# Single-residue replacements in a minibinder against an actinomycete polyketide cyclase family protein

The target is a protein of the polyketide cyclase / dehydrase and lipid transport family, from Actinomycetes.

Target sequence: MAVGPRVVFVRFQSADSPKLTPWIAHVSRVVGRTARATVPVVGDSRIVWQLVSANNRELARSVDVYGTFESATAGAQHVVDSSADSVIEQVSESGRGVYGWFTTVDGVPVMTCARWYVTDRDRRHSIEIARKAIVSATLHTGARLNLPALMGGDLGRQR

Starting minibinder sequence: MVTKKEMLEVIKKFDKKSMKPNDAYKIKLKGETYYLIKELDGTFWVYDNGGYEFENQAGIKKLKV

Predicted complex (target, then binder):
Amino acid sequence: MAVGPRVVFVRFQSADSPKLTPWIAHVSRVVGRTARATVPVVGDSRIVWQLVSANNRELARSVDVYGTFESATAGAQHVVDSSADSVIEQVSESGRGVYGWFTTVDGVPVMTCARWYVTDRDRRHSIEIARKAIVSATLHTGARLNLPALMGGDLGRQR
Amino acid sequence: MVTKKEMLEVIKKFDKKSMKPNDAYKIKLKGETYYLIKELDGTFWVYDNGGYEFENQAGIKKLKV
């Protein structure tokens, strides 16, 4: 029974996975880096984590992309353990009319909003939910999600 | 610029029933790249190459003065 919020781990099998490209772009824009976020990649695997509600809603996501499940687990555990000392940074892109947020620990971005919001109210609500969830989140290292690499190369469906 | 109607017509053609959570299809439309993604809760979202949700982007452009 999934009773509370949890951290789940997602592995992309390649750098060109269709979900990974918009993921990295989102994180980079939210945290305000002109270059992509620090991505030390070892081997062929790219792992991220997501903070997820009991209802499977993505509440937040990792800033880093990890090369191993071990480093992803350590990264997620660090964020959970440091949540009392974390700082929420609110960001807006007025030209697009969107609102986002991210979390820092000792000035280092560690977690971002799952998406951009179109109202400040929705952003504030998402922050409240994520802040409560991260305090009590359990790490689900035994239920790792693996994404097949083939989704972007389907059978001649829309390209 | 891709309209909401054009995007809806395109995404109808994908076999969404076969998608697992976090699966994505890449969409090329009018020279732009988008991604149809099944989220963990089973809902579907379209993102552009910059990570912005398509519906929000389209609405923002239509609200320009």

Every structure and every effect on binding described here is predicted by computation, and none has been measured.

Variant 1. The binder replacement L40E is predicted to diminish binding. In the starting design, this loop leucine rests against target V52 and N56, whereas the glutamate variant cannot be placed reliably on the target. A likely reason is that a charged carboxylate is a poor partner for the nonpolar valine. The starting design remains the parent sequence.

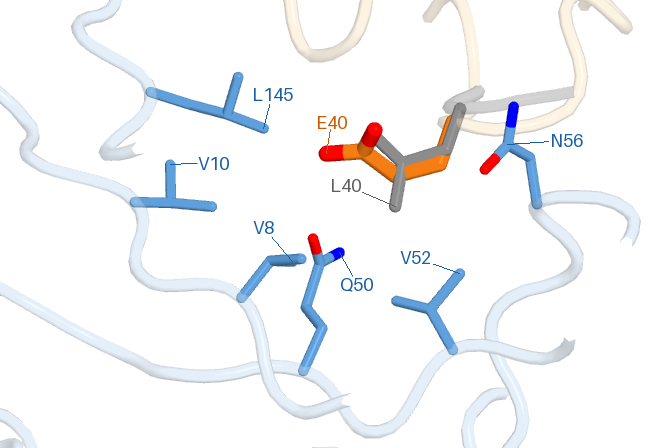
L40E laid onto the parent pose near target V10, Q50, V52 and N56, with the old side chain in gray, the new one in orange and target residues in blue. Here and below, any dashes link polar atoms that lie close in one sampled model; the text counts only contacts that most of the models share.

Variant 2. With D15G, computed binding goes down. The aspartate lies in a binder loop and makes no persistent target contact, yet without it the model settles on no dependable complex. The contacts do not explain this, although glycine may make the loop too flexible. D15 is retained.

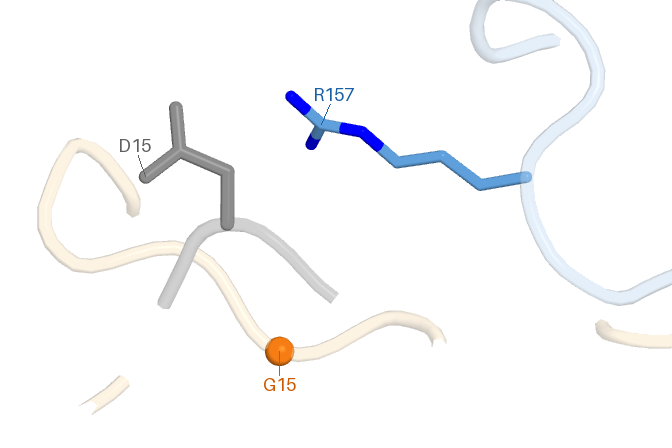
D15G laid onto the parent pose, with target R157.

Variant 3. The Y35M variant is predicted to bind worse. Y35, on the binder's second strand, lies against target P18, T21 and P22, and with methionine the binding mode becomes uncertain. Aromatic rings stack well on prolines, and a flexible methionine probably cannot supply the same flat surface. The replacement is discarded.

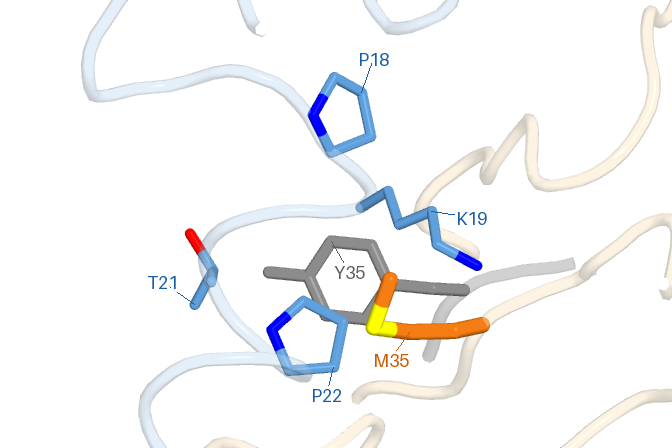
Y35M laid onto the parent pose beside target P18, K19, T21 and P22.

Variant 4. S18K is predicted to boost binding greatly. The loop serine has no lasting target contact, and the lysine only grazes target L150. However, the binder shifts, bringing its Y25 against target L150 and its L40 against target E58. The benefit may come more from this repositioning than from the lysine's own contact. The S18K variant becomes the parent sequence.

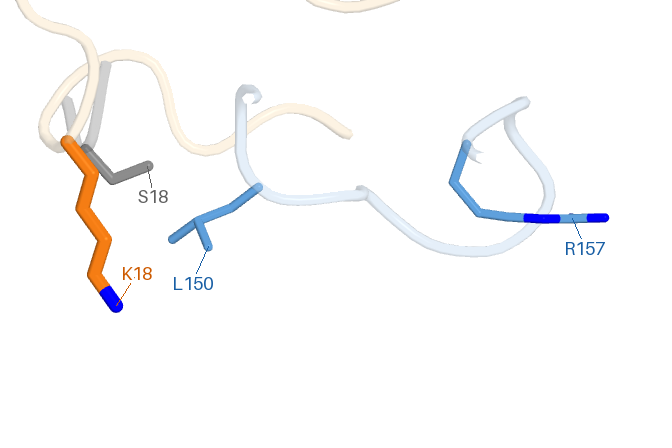
S18K with target L150 and R157.

Variant 5. I27Y is predicted to be severely damaging. The isoleucine, on the binder's first strand, makes only glancing contact with target L155, and the tyrosine variant yields no trustworthy arrangement of the two chains. So light a contact hardly accounts for the loss, and the larger ring may instead disturb local packing. I27 stays.

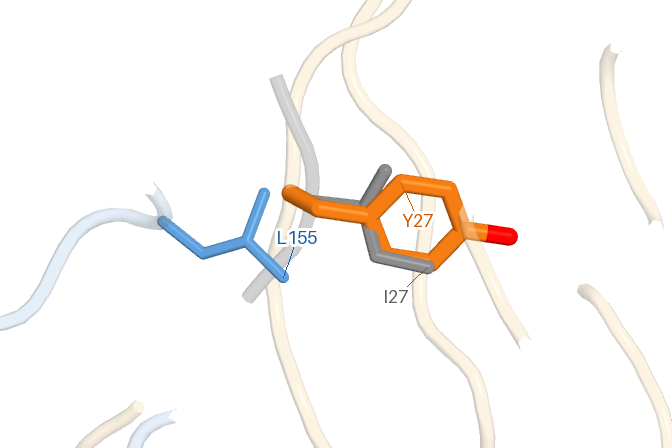
I27Y laid onto the parent pose, with target L155.

Variant 6. When Y35M is made in the S18K background, predicted binding is sharply reduced. The parent tyrosine still covers target P18, T21 and P22, and the methionine variant again lacks a well-defined pose. The shifted binder evidently still depends on this ring, which is kept.

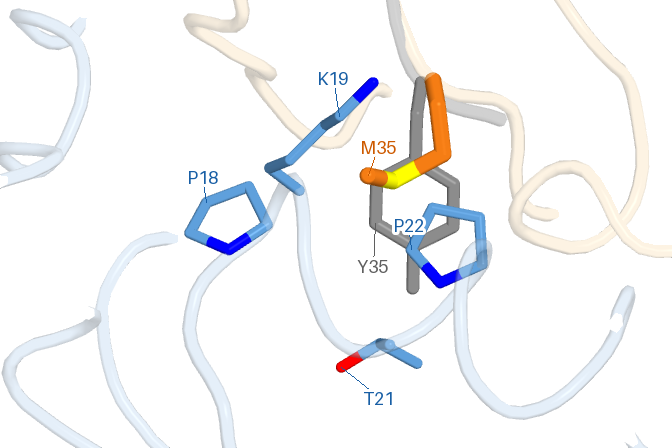
Y35M laid onto the parent pose, with target P18, K19, T21 and P22.

Variant 7. The Y35W variant is predicted to bind much worse. Tryptophan meets target P18, T21 and P22 as tyrosine does, but binder Y25 loses target L150 and binder L40 loses target E58. The bulkier ring may alter how the rest of the binder sits. Taken with methionine, this suggests that the site selects for size and shape as well as aromatic character. The parent sequence is unchanged.

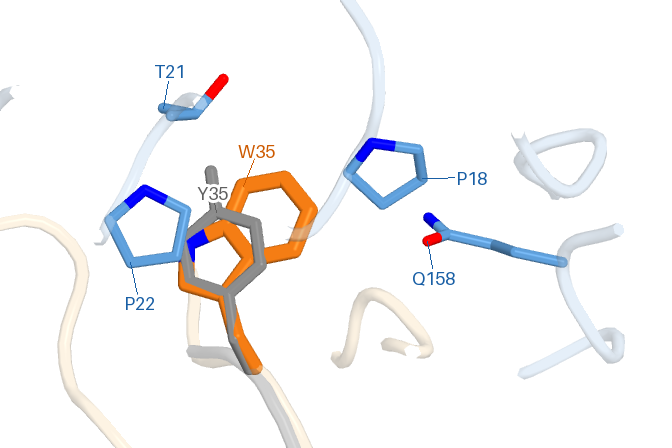
Y35W with target P18, T21, P22 and Q158.

Variant 8. With E53P, computed binding goes up. The loop glutamate forms a salt bridge with target R115, whereas proline sits against target W116. Binder W45 also regains the packing against target R115 seen in the starting design. This added packing, perhaps helped by a stiffer loop, appears to outweigh the lost charge pair. E53P joins S18K in the parent sequence.

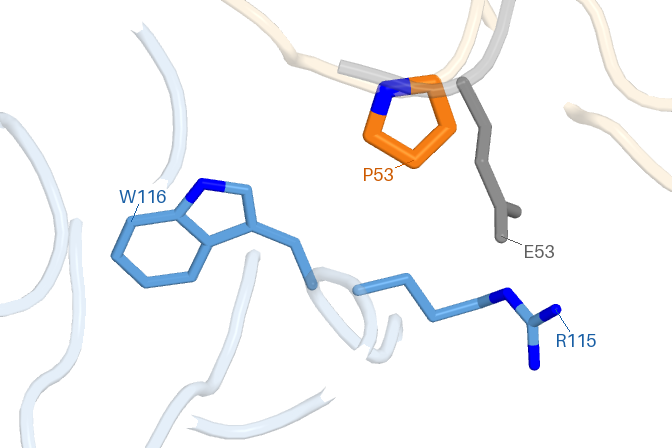
E53P with target R115 and W116.

Variant 9. G50D is predicted to diminish binding. The loop glycine brushes A25, H26 and R29 of a target helix. Aspartate packs against target R29 and forms a salt bridge with it, the pose moves, and binder D48 pairs with target R96. The new charge pairs may not repay the cost of fitting a side chain beside the helix and stripping water from it. G50 is retained.

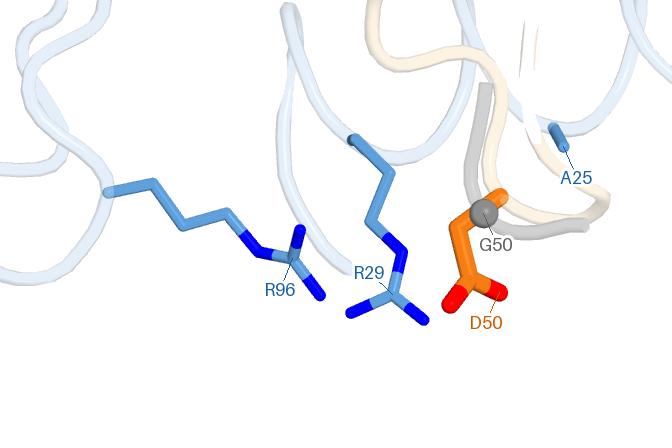
G50D with target A25, R29 and R96.

Variant 10. E55L is predicted to be advantageous. Neither glutamate nor leucine at this binder loop position touches the target consistently, so the contacts offer no explanation. An indirect effect on loop conformation or overall charge is possible. E55L is carried forward with S18K and E53P.

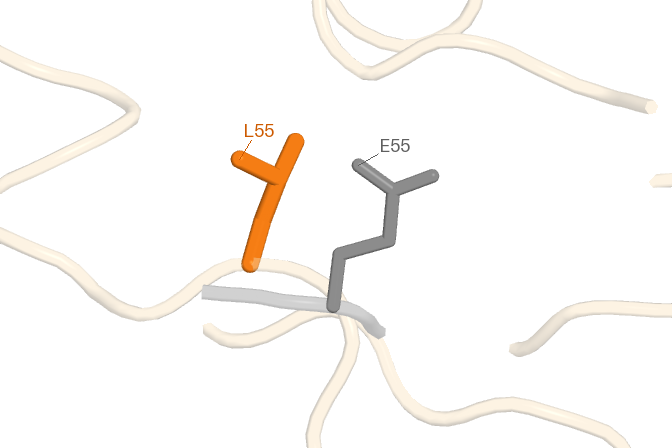
E55L, with the earlier binder laid onto the new pose and no target residue near enough to draw.

Variant 11. When G50D is repeated in the parent sequence carrying E55L, predicted binding is essentially unchanged. Aspartate again replaces glycine's light contacts with packing and a salt bridge to target R29, while binder Y52 loses its hydrogen bond to that arginine. One interaction may simply be traded for another. The salt bridge brings no net gain in either background, and G50D is not adopted.

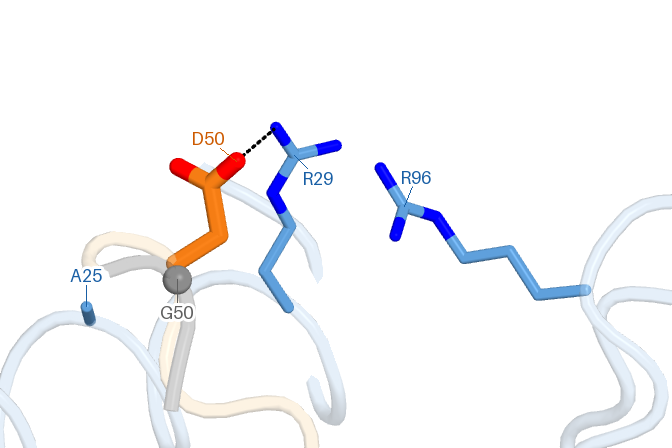
G50D beside target A25, R29 and R96.

Variant 12. With Y52E, computed binding goes down steeply. The loop tyrosine hydrogen-bonds to target R29 and E93 and nestles against target E93, R96, V98 and W116. Glutamate retains only R96 and W116 among these partners, adding a salt bridge to the first and a hydrogen bond to the second. Elsewhere, binder E39 switches from target R115 to target K19, and binder Y47 and Y25 lose target R115 and L150, respectively. Charge pairing apparently cannot substitute for the ring and its hydroxyl, and Y52 stays.

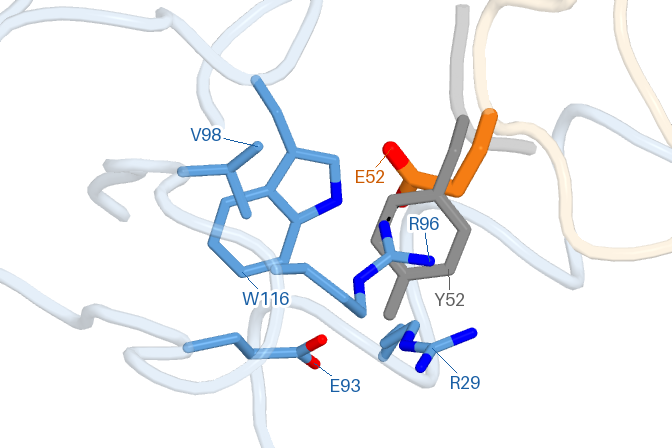
Y52E with target R29, E93, R96, V98 and W116.

Variant 13. A58M is predicted to be tolerated, with no clear gain. Neither side chain at this position in the binder's second helix engages the target steadily. Binder Y25 loses its packing against target L150 at little apparent cost. The replacement is not carried forward.

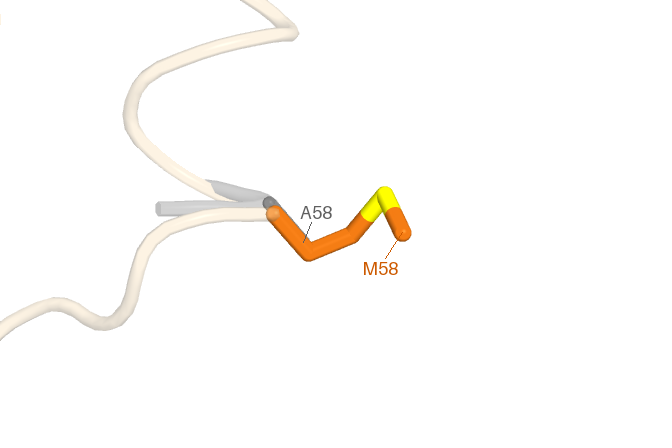
A58M, with no target residue close enough to draw.

Variant 14. Y52R is predicted to be strongly damaging. Arginine keeps the packing against target R96 and W116 and forms a salt bridge with target E93, but it places positive charge close to target R29 and R96. Binder E39 and Y47 also lose target R115, and binder L40 loses target E58. Repulsion may contribute, but the poor results with both charges suggest that this mixed-charge site chiefly needs tyrosine's neutral ring and hydrogen bonds. The parent sequence stands.

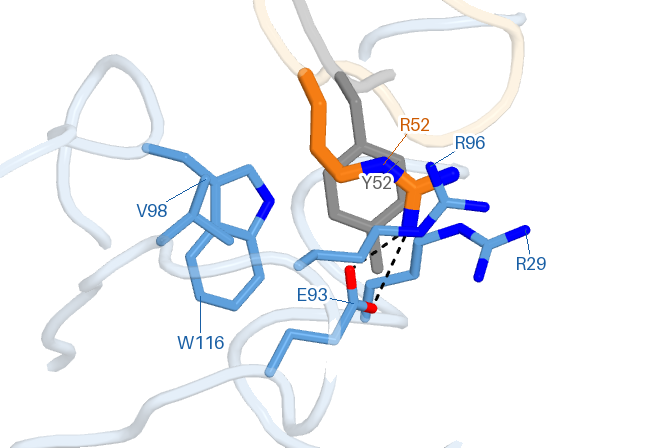
Y52R with target R29, E93, R96, V98 and W116.

Variant 15. K16L leaves predicted binding about the same. This binder loop position has no stable target contact as either lysine or leucine. Binder E39 gains a salt bridge with target K19 while binder L40 parts from target E58, changes that may be minor or may cancel. K16 is retained.

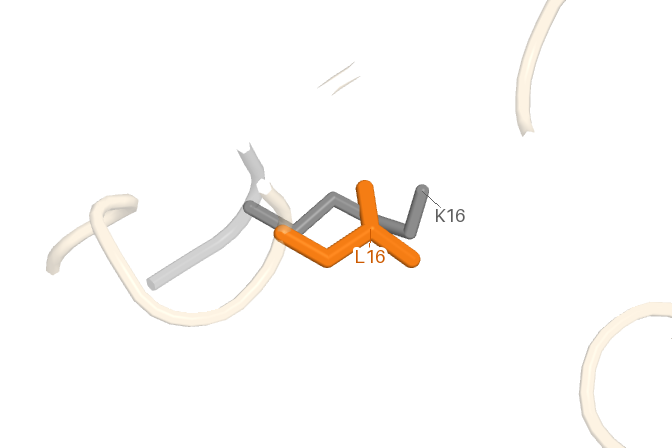
K16L, with no target residue within drawing distance.

Variant 16. Q57S is predicted to be neutral for binding. Neither residue, in the binder's second helix, holds a contact with the target. Binder F14 comes to rest on target L155 as binder Y25 leaves target L150, plausibly an even exchange of nonpolar contacts. The replacement is not adopted.

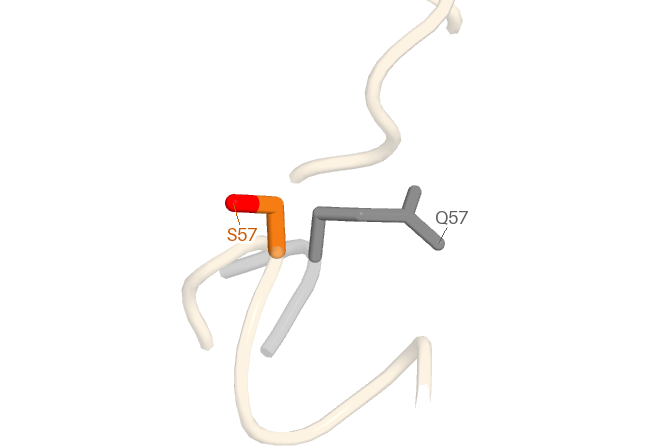
Q57S, with no target residue near enough to show.

The best design overall carries S18K, E53P and E55L. It is predicted to bind much better than the starting design, and its interface is modelled with confidence.

Final sequence: MVTKKEMLEVIKKFDKKKMKPNDAYKIKLKGETYYLIKELDGTFWVYDNGGYPFLNQAGIKKLKV

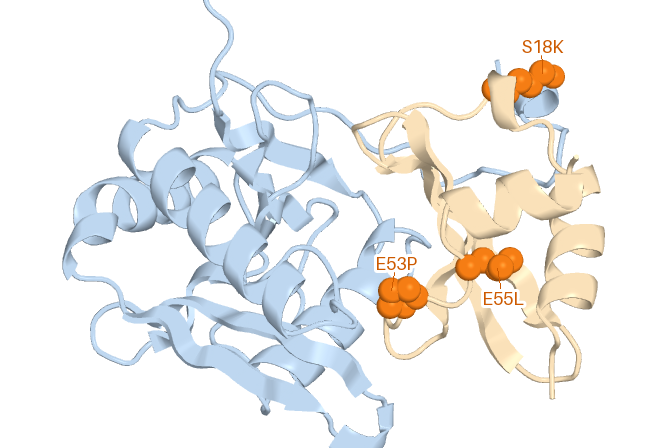
The whole final complex, with the target in pale blue, the binder in pale orange and the side chains introduced by S18K, E53P and E55L as orange spheres.

For this target, the predictions favor a binder anchored by two tyrosines. Y35 supplies a flat ring for target P18, T21 and P22, and Y52 supplies a neutral, hydrogen-bonding aromatic group among target R29, E93, R96, V98 and W116. They also favor nonpolar leucine over glutamate at binder position 40, beside target V52, and proline over glutamate at position 53, beside target W116. Lysine at binder position 18 and leucine at 55 help, apparently indirectly.

Other contacts support the modelled interface but are untested by replacement. Binder N22, A24 and I37 gather around target K19, and binder E39, W45 and Y47 engage target R115. Binder Y25 meets target L150 and G152, binder D48 pairs with target R96, and binder D41 shares a backbone hydrogen bond with target N56.

The predictions disfavor methionine or tryptophan at binder position 35, either charge at 52, glycine at 15 and tyrosine at 27, although the original residues at the last two make little or no target contact. Aspartate at 50 offers no advantage over glycine. Although the site is rich in arginine, no replacement that forms its own salt bridge improves computed binding, so the predictions favor preserving well-fitted packing over adding charge pairs.